Designing a minibinder for a YbjN domain-containing protein from Myxococcales bacterium

Target sequence: MNILSLAAQAASMKGWPSQQQPSGELRVEVVTVPGRTQLVTISMAYDGDREPAAFIWSKAAEVNAKNDPWGLLRLNMQLTYGRVAVKGNDVIVLHAMLDRSSDITEVTKALYWVAKAADDLERDTYGAYADVL

Starting binder: MTEAERRAAEENAERLVRSLRREPEYDYLLGFYIRKMLKRLAIHPEGARVSLRVLEADARRAA

In silico complex, binder last:
Amino acid sequence: MNILSLAAQAASMKGWPSQQQPSGELRVEVVTVPGRTQLVTISMAYDGDREPAAFIWSKAAEVNAKNDPWGLLRLNMQLTYGRVAVKGNDVIVLHAMLDRSSDITEVTKALYWVAKAADDLERDTYGAYADVL
Amino acid sequence: MTEAERRAAEENAERLVRSLRREPEYDYLLGFYIRKMLKRLAIHPEGARVSLRVLEADARRAA
Repeated sequence: MNILSLAAQAASMKGWPSQQQPSGELRVEVVTVPGRTQLVTISMAYDGDREPAAFIWSKAAEVNAKNDPWGLLRLNMQLTYGRVAVKGNDVIVLHAMLDRSSDITEVTKALYWVAKAADDLERDTYGAYADVL
Repeated sequence: MTEAERRAAEENAERLVRSLRREPEYDYLLGFYIRKMLKRLAIHPEGARVSLRVLEADARRAA
């Protein structure tokens, strides 16, 4: 069973809605805490050895002059699942997993903790009233 | 909620809908954010209402 299938199964078991996109990516609506949901995307790619891998990621903010890159780098040392990165104009939390060695426990943890980290970073960036992501 | 906070919420929601218009999955994504803000009403009703007004207006524009 590939990692997209494991992610859909994990979402179903947790009661998190999921939808596969025409691109082949999976979107999962993770509940981080009561009243908050975070969108997580699972994209398939290849690692440096050309083995199938998944990128589990979530948008946390937009790049702007007020970002604190050193603070974001320090945050990376506190994350077990995921790391802060820049993708185009977006600040994201991104976690990579090897497809052939993945299991449902690791995928479930990655979905949740990527979502939680992105959601927390969004809340810290925009505040409670302006937070829409 | 201050007026500055209200304006920030409106501006962020407007920025979001502009970015969503460039996405091939616009209908799904807009729906997700509307559902997200509906849940937010229980916690931060004033900010959620501002954001919902912008999101729902964009849904009507797109219809």

Every structure and outcome here reflects how a predictive model sees the interface, and none was measured in a laboratory.

Round 1. How does the starting binder fare with Lys36Met/His44Tyr? It comes out far behind in the prediction and remains unchanged as the incumbent, the best design so far. Lys36, in helix 2, forms a salt bridge with target Glu122 and hydrogen-bonds to the target backbone, while loop residue His44 rests on target Ala128. Methionine cannot supply the lysine's polar bonds, but the variant has no reliable pose, and either substitution could be responsible.

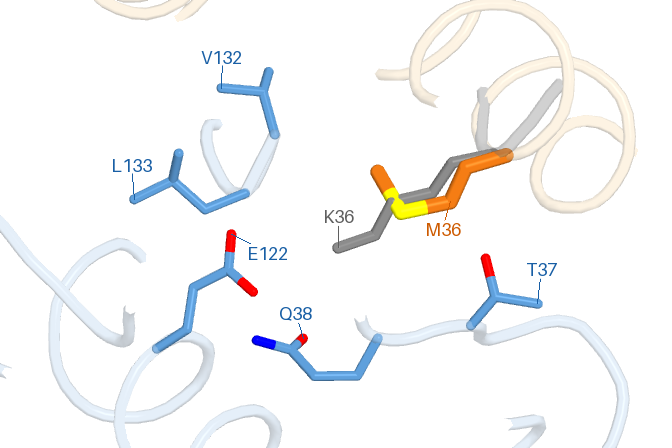
Lys36Met on the incumbent's pose near target Thr37, Glu122 and Leu133, with the old side chain gray, the new orange and target residues blue. Dashes in these pictures mark polar contacts in a single prediction; only those that persist from model to model count as bonds in the text.

Round 2. What happens with Phe32Leu/Met37Leu/Arg40Tyr, all in helix 2? The variant falls far behind, with no dependable placement. In the incumbent, Phe32 covers target Glu29 and Thr37 through Leu39, Met37 meets target Val132, and Arg40 hydrogen-bonds to the backbone of target Asp131. All three sites change together, so their effects cannot be separated.

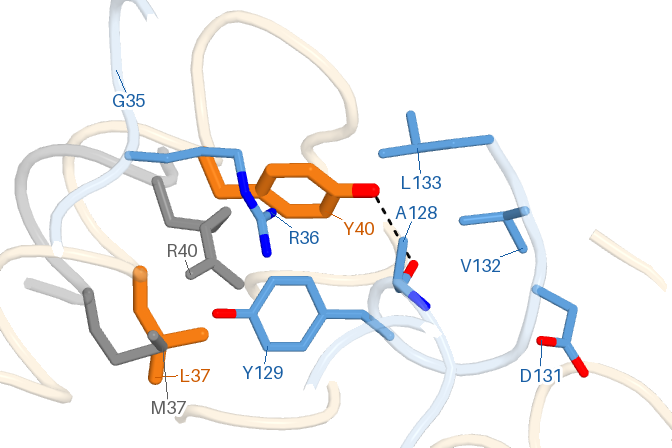
Arg40Tyr and Met37Leu near target Arg36, Asp131 and Val132.

Round 3. Where does Glu5Arg/Glu25Gln/Arg35Glu land? Far behind, and the model cannot settle on a pose. Glu5, in helix 1, lies against target Tyr129, while the binder's Glu25 (loop) and Arg35 (helix 2) form salt bridges with target Arg27 and Glu29, respectively. Neutralizing one bridge and reversing a charge in the other plausibly spoils the electrostatic match.

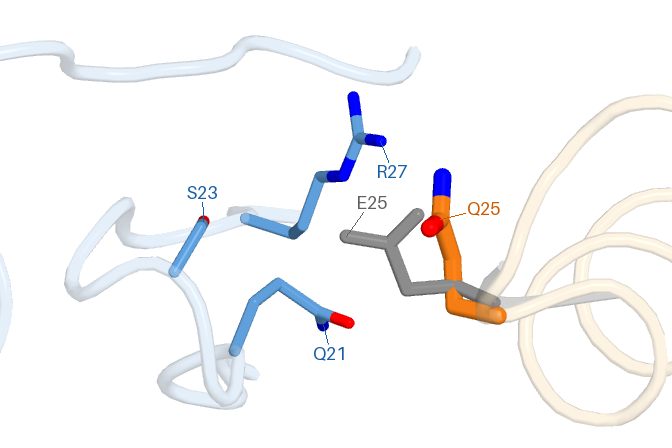
Glu25Gln on the incumbent's pose near target Gln21, Ser23 and Arg27.

Round 4. What does Ala8Glu do in helix 1? It comes out ahead in the prediction and becomes the incumbent. Alanine only grazes target Ala130, whereas the longer glutamate lies against it. The added reach seems to outweigh a lost contact between binder Tyr33 and target Val132.

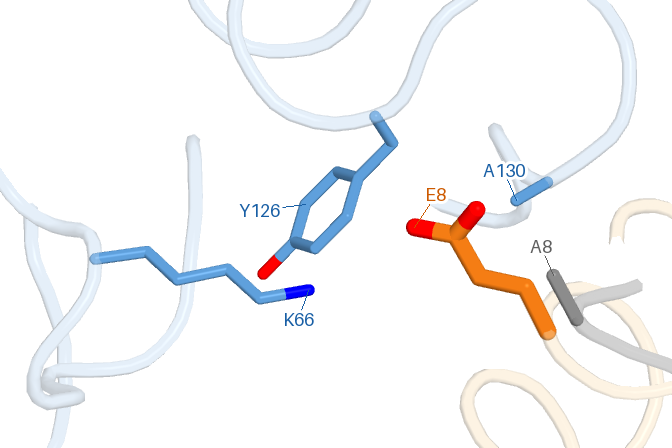
Ala8Glu near target Lys66, Tyr126 and Ala130.

Round 5. How does Leu16Gln/Ser19Ala/Asp58Glu compare? It pulls ahead, and all three substitutions carry forward. In helix 1, Gln16 keeps leucine's contact with target Leu133 but not Val132, and Ala19 gives up a faint touch on target Lys59. Position 58, in helix 3, has no lasting target contact either way. Binder Lys36 also loses hydrogen bonds, so the contacts do not explain the gain.

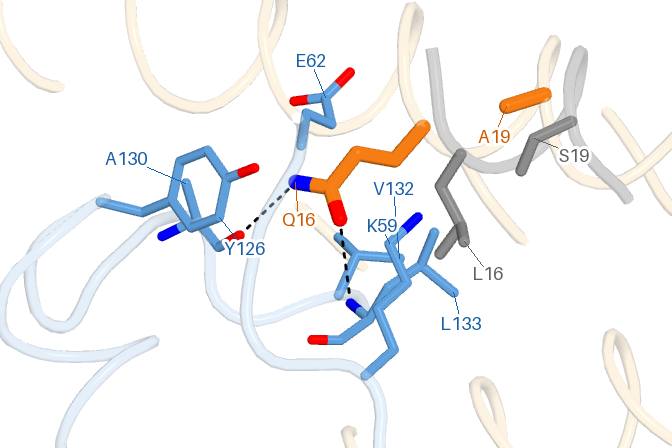
Leu16Gln and Ser19Ala near target Lys59, Glu62, Val132 and Leu133.

Round 6. What comes of Ala13Ile/Tyr28Glu/Tyr33Lys? The design drops far behind and lacks a credible pose. Ala13, in helix 1, only brushes target Val132. In helix 2, Tyr28 lies across target Gln19, Arg27 and Leu39 and hydrogen-bonds to Glu29, while Tyr33 meets target Leu133. Trading two rings for charged chains may remove needed packing, though no single substitution is isolated.

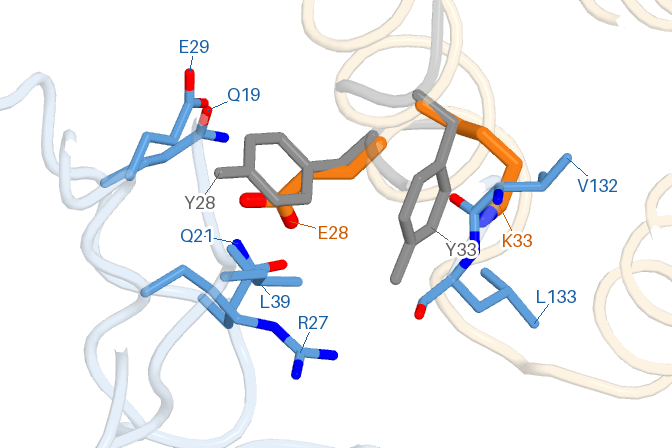
Tyr28Glu and Tyr33Lys on the incumbent's pose near target Arg27, Glu29, Leu39 and Leu133.

Round 7. What is the effect of Leu55Phe in helix 3? It comes out behind. The ring presses against target Val132, which leucine scarcely reaches, but binder Arg15 stops packing against target Glu62. Extra bulk may shift the binder, gaining one contact at another's expense.

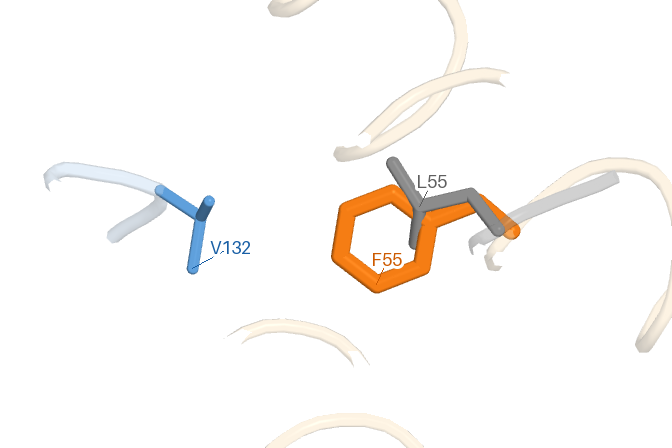
Leu55Phe beside target Val132.

Round 8. How about Ala13Met in helix 1? The prediction puts it behind the incumbent. Methionine turns a glancing touch on target Val132 into real packing, and binder Gln16 gains a hydrogen bond to target Glu62, but binder Tyr33 loses target Leu133. The larger side chain may crowd this hydrophobic patch.

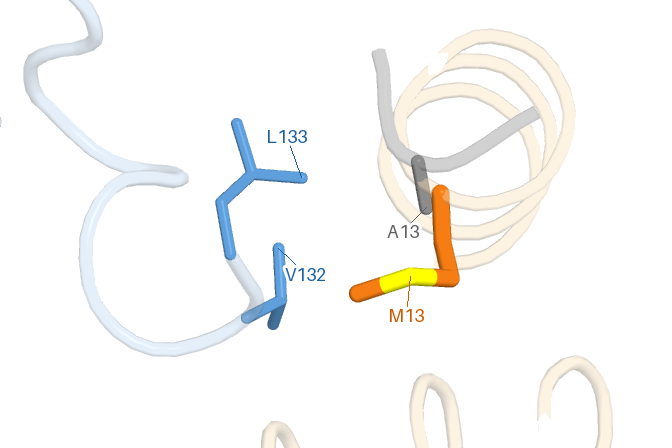
Ala13Met beside target Val132 and Leu133.

Round 9. Where does Glu23Leu/Tyr33Trp finish? Far behind, without a trustworthy pose. Loop residue Glu23 sits near target Asp90, so leucine should relieve a repulsion. That casts suspicion on the bulkier tryptophan, which replaces a tyrosine nestled against target Leu133, but the pairing leaves the cause open.

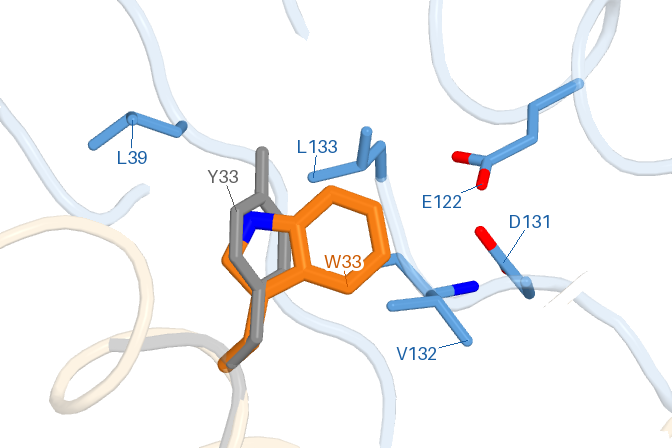
Tyr33Trp on the incumbent's pose near target Leu39, Val132 and Leu133.

Round 10. What follows from Arg40His in helix 2? The variant comes out far behind. Despite lying near the like-charged target Arg36, the incumbent's arginine hydrogen-bonds to the backbone of target Gly35 and forms a salt bridge with Asp131. Histidine hardly reaches any of the three, suggesting that this site needs arginine's length and positive charge.

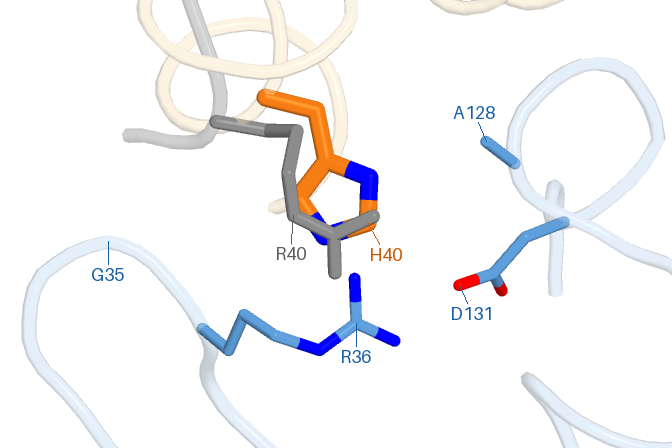
Arg40His near target Gly35, Arg36 and Asp131.

Round 11. How does Lys39Ala/Ser51Ala perform? It moves ahead and takes over as the incumbent. In helix 2, Ala39 gives up lysine's contact with target Thr37 and just skims Gly35. In helix 3, Ala51 sits against target Val132, which serine only grazes. Binder Asn12, Gln16 and Tyr28 also gain contacts. A small nonpolar group plausibly suits the valine, though neither substitution is tested alone.

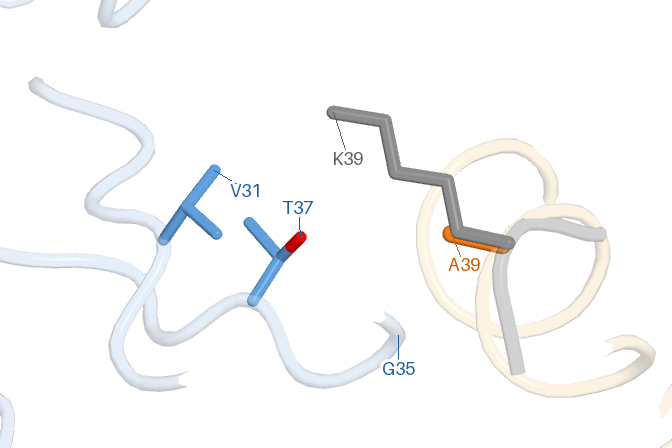
Lys39Ala near target Val31, Gly35 and Thr37.

Round 12. What does Arg35Met bring? The design slips far behind, and its placement becomes uncertain. Methionine is also long and flexible, but it cannot form arginine's salt bridge with target Glu29. Together with round 3, this points to a need for positive charge here.

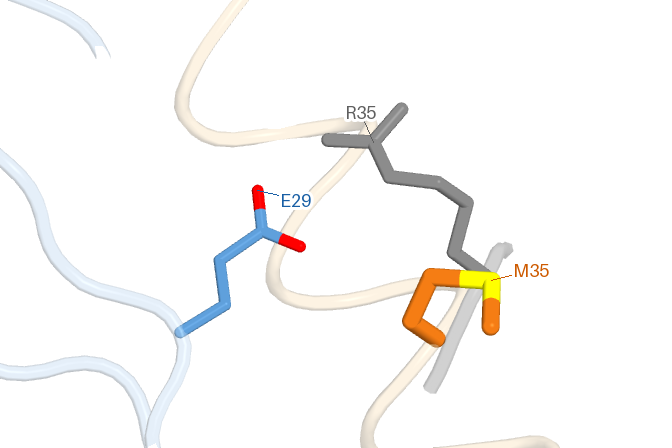
Arg35Met on the incumbent's pose beside target Glu29.

Round 13. How does Glu8His/Arg15Tyr/Phe32Leu turn out? It trails far behind, in a different pose. His8 loses glutamate's hydrogen bond to target Tyr129 and finds no stable partner. Tyr15, also in helix 1, trades a salt bridge with target Glu62 for contact with Tyr129. Leu32 abandons the target strands that phenylalanine covers for target Glu62, Tyr126 and Val132. Changing several anchors together probably frees the binder to move.

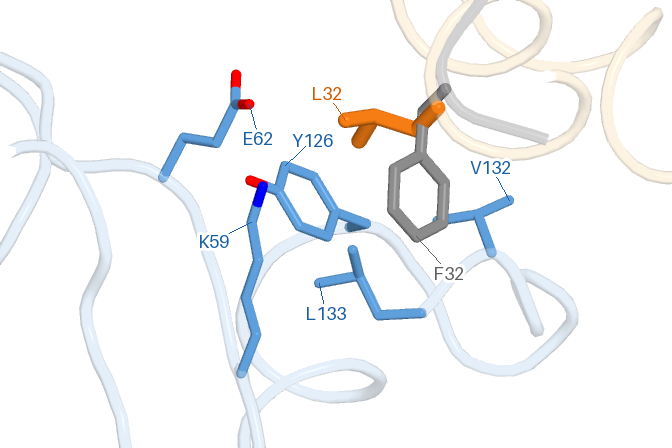
Phe32Leu near target Glu62, Tyr126 and Val132, with the incumbent laid onto the variant's pose.

Round 14. What about Tyr28Asp? It comes out far behind, with no convincing pose. Tyrosine spreads over target Gln19, Gln21, Arg27 and Leu39 and hydrogen-bonds to Glu29. Aspartate is probably too short to cover that surface and may repel Glu29. An acidic replacement here could likewise have contributed in round 6.

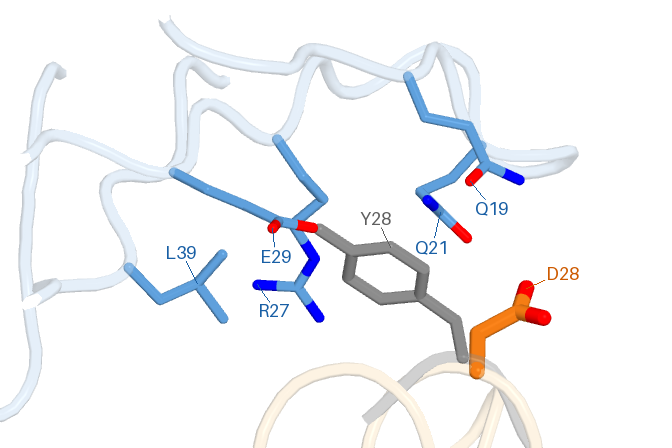
Tyr28Asp on the incumbent's pose near target Gln19, Arg27, Glu29 and Leu39.

Round 15. Where does Ala9Val/Tyr33Leu end up? Behind the incumbent. Val9, in helix 1, makes firmer contact with target Tyr129 than alanine does, but Leu33 loses tyrosine's hold on target Leu133 and merely brushes Val132. The contacts that binder Asn12, Gln16 and Tyr28 gained in round 11 also vanish, suggesting a looser fit.

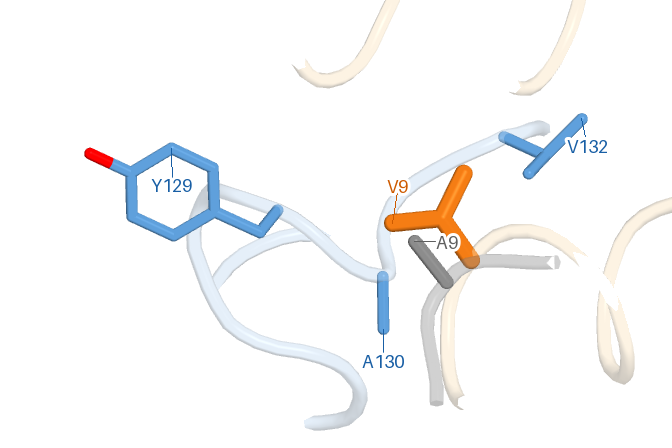
Ala9Val near target Tyr129, Ala130 and Val132.

Round 16. What results from Glu5Asn/Arg15Asp/Ala51Gly? The variant falls behind in the prediction. Asn5 preserves the contact with target Tyr129, but Asp15 forfeits the salt bridge to target Glu62, and Gly51 no longer packs against target Val132. Either loss could matter, as could glycine's tendency to loosen a helix.

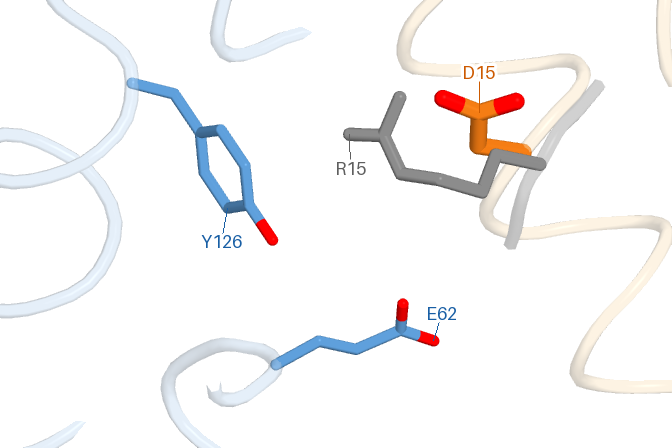
Arg15Asp near target Glu62 and Tyr126.

Round 17. How does Glu5Phe/Arg40Phe fare? It lands far behind, and the pose shifts. Phe5 keeps only a slight touch on target Tyr129. Phe40 lies against target Arg36, Glu122, Arg123 and Tyr126, but cannot make arginine's hydrogen bonds to the backbone of target Gly35 and Asp131. As in round 10, losing those bonds is a likely cause, though here the second substitution may contribute.

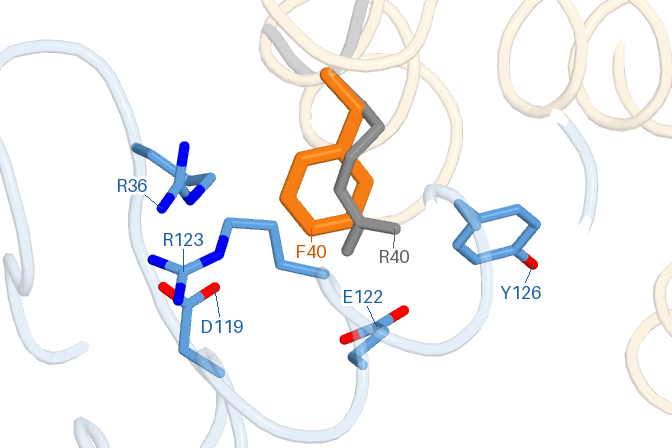
Arg40Phe near target Arg36, Glu122, Arg123 and Tyr126, with the incumbent laid onto the variant's pose.

The best design is the incumbent from round 11, carrying Ala8Glu/Leu16Gln/Ser19Ala/Lys39Ala/Ser51Ala/Asp58Glu. It comes out far ahead of the starting binder, with a confidently predicted interface.

Final binder: MTEAERREAEENAERQVRALRREPEYDYLLGFYIRKMLARLAIHPEGARVALRVLEAEARRAA

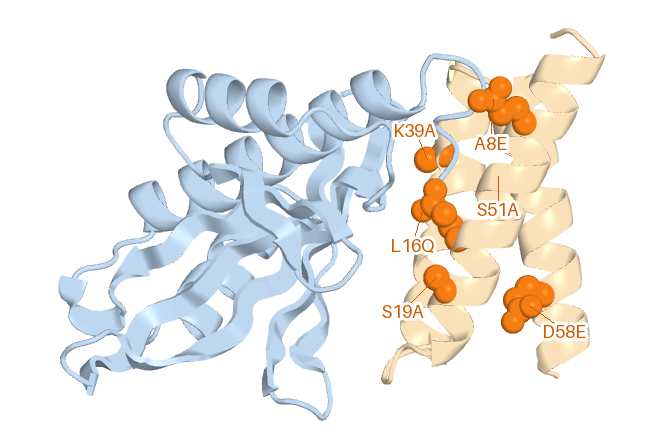
The final complex, with the target pale blue, the binder pale orange and side chains that differ from the start as orange spheres.

The predictions favor a binder whose helix 2 carries the main anchors. Single substitutions give the clearest support to tyrosine at 28, whose ring covers the target's strands, and to long, positive arginines at 35 and 40, facing target Glu29 and the Gly35/Asp131 backbone. Combined substitutions also suggest keeping the rings of Phe32 and Tyr33, Lys36 opposite target Glu122, and Arg15 opposite target Glu62.

Around the target's terminal loop, the predictions favor glutamate at binder position 8, reaching target Tyr129 and Ala130, and, less certainly, a small alanine at 51 against target Val132. They disfavor extra bulk at binder positions 13 and 55, an acid at 28, and removing the charges that pair with the target's glutamates.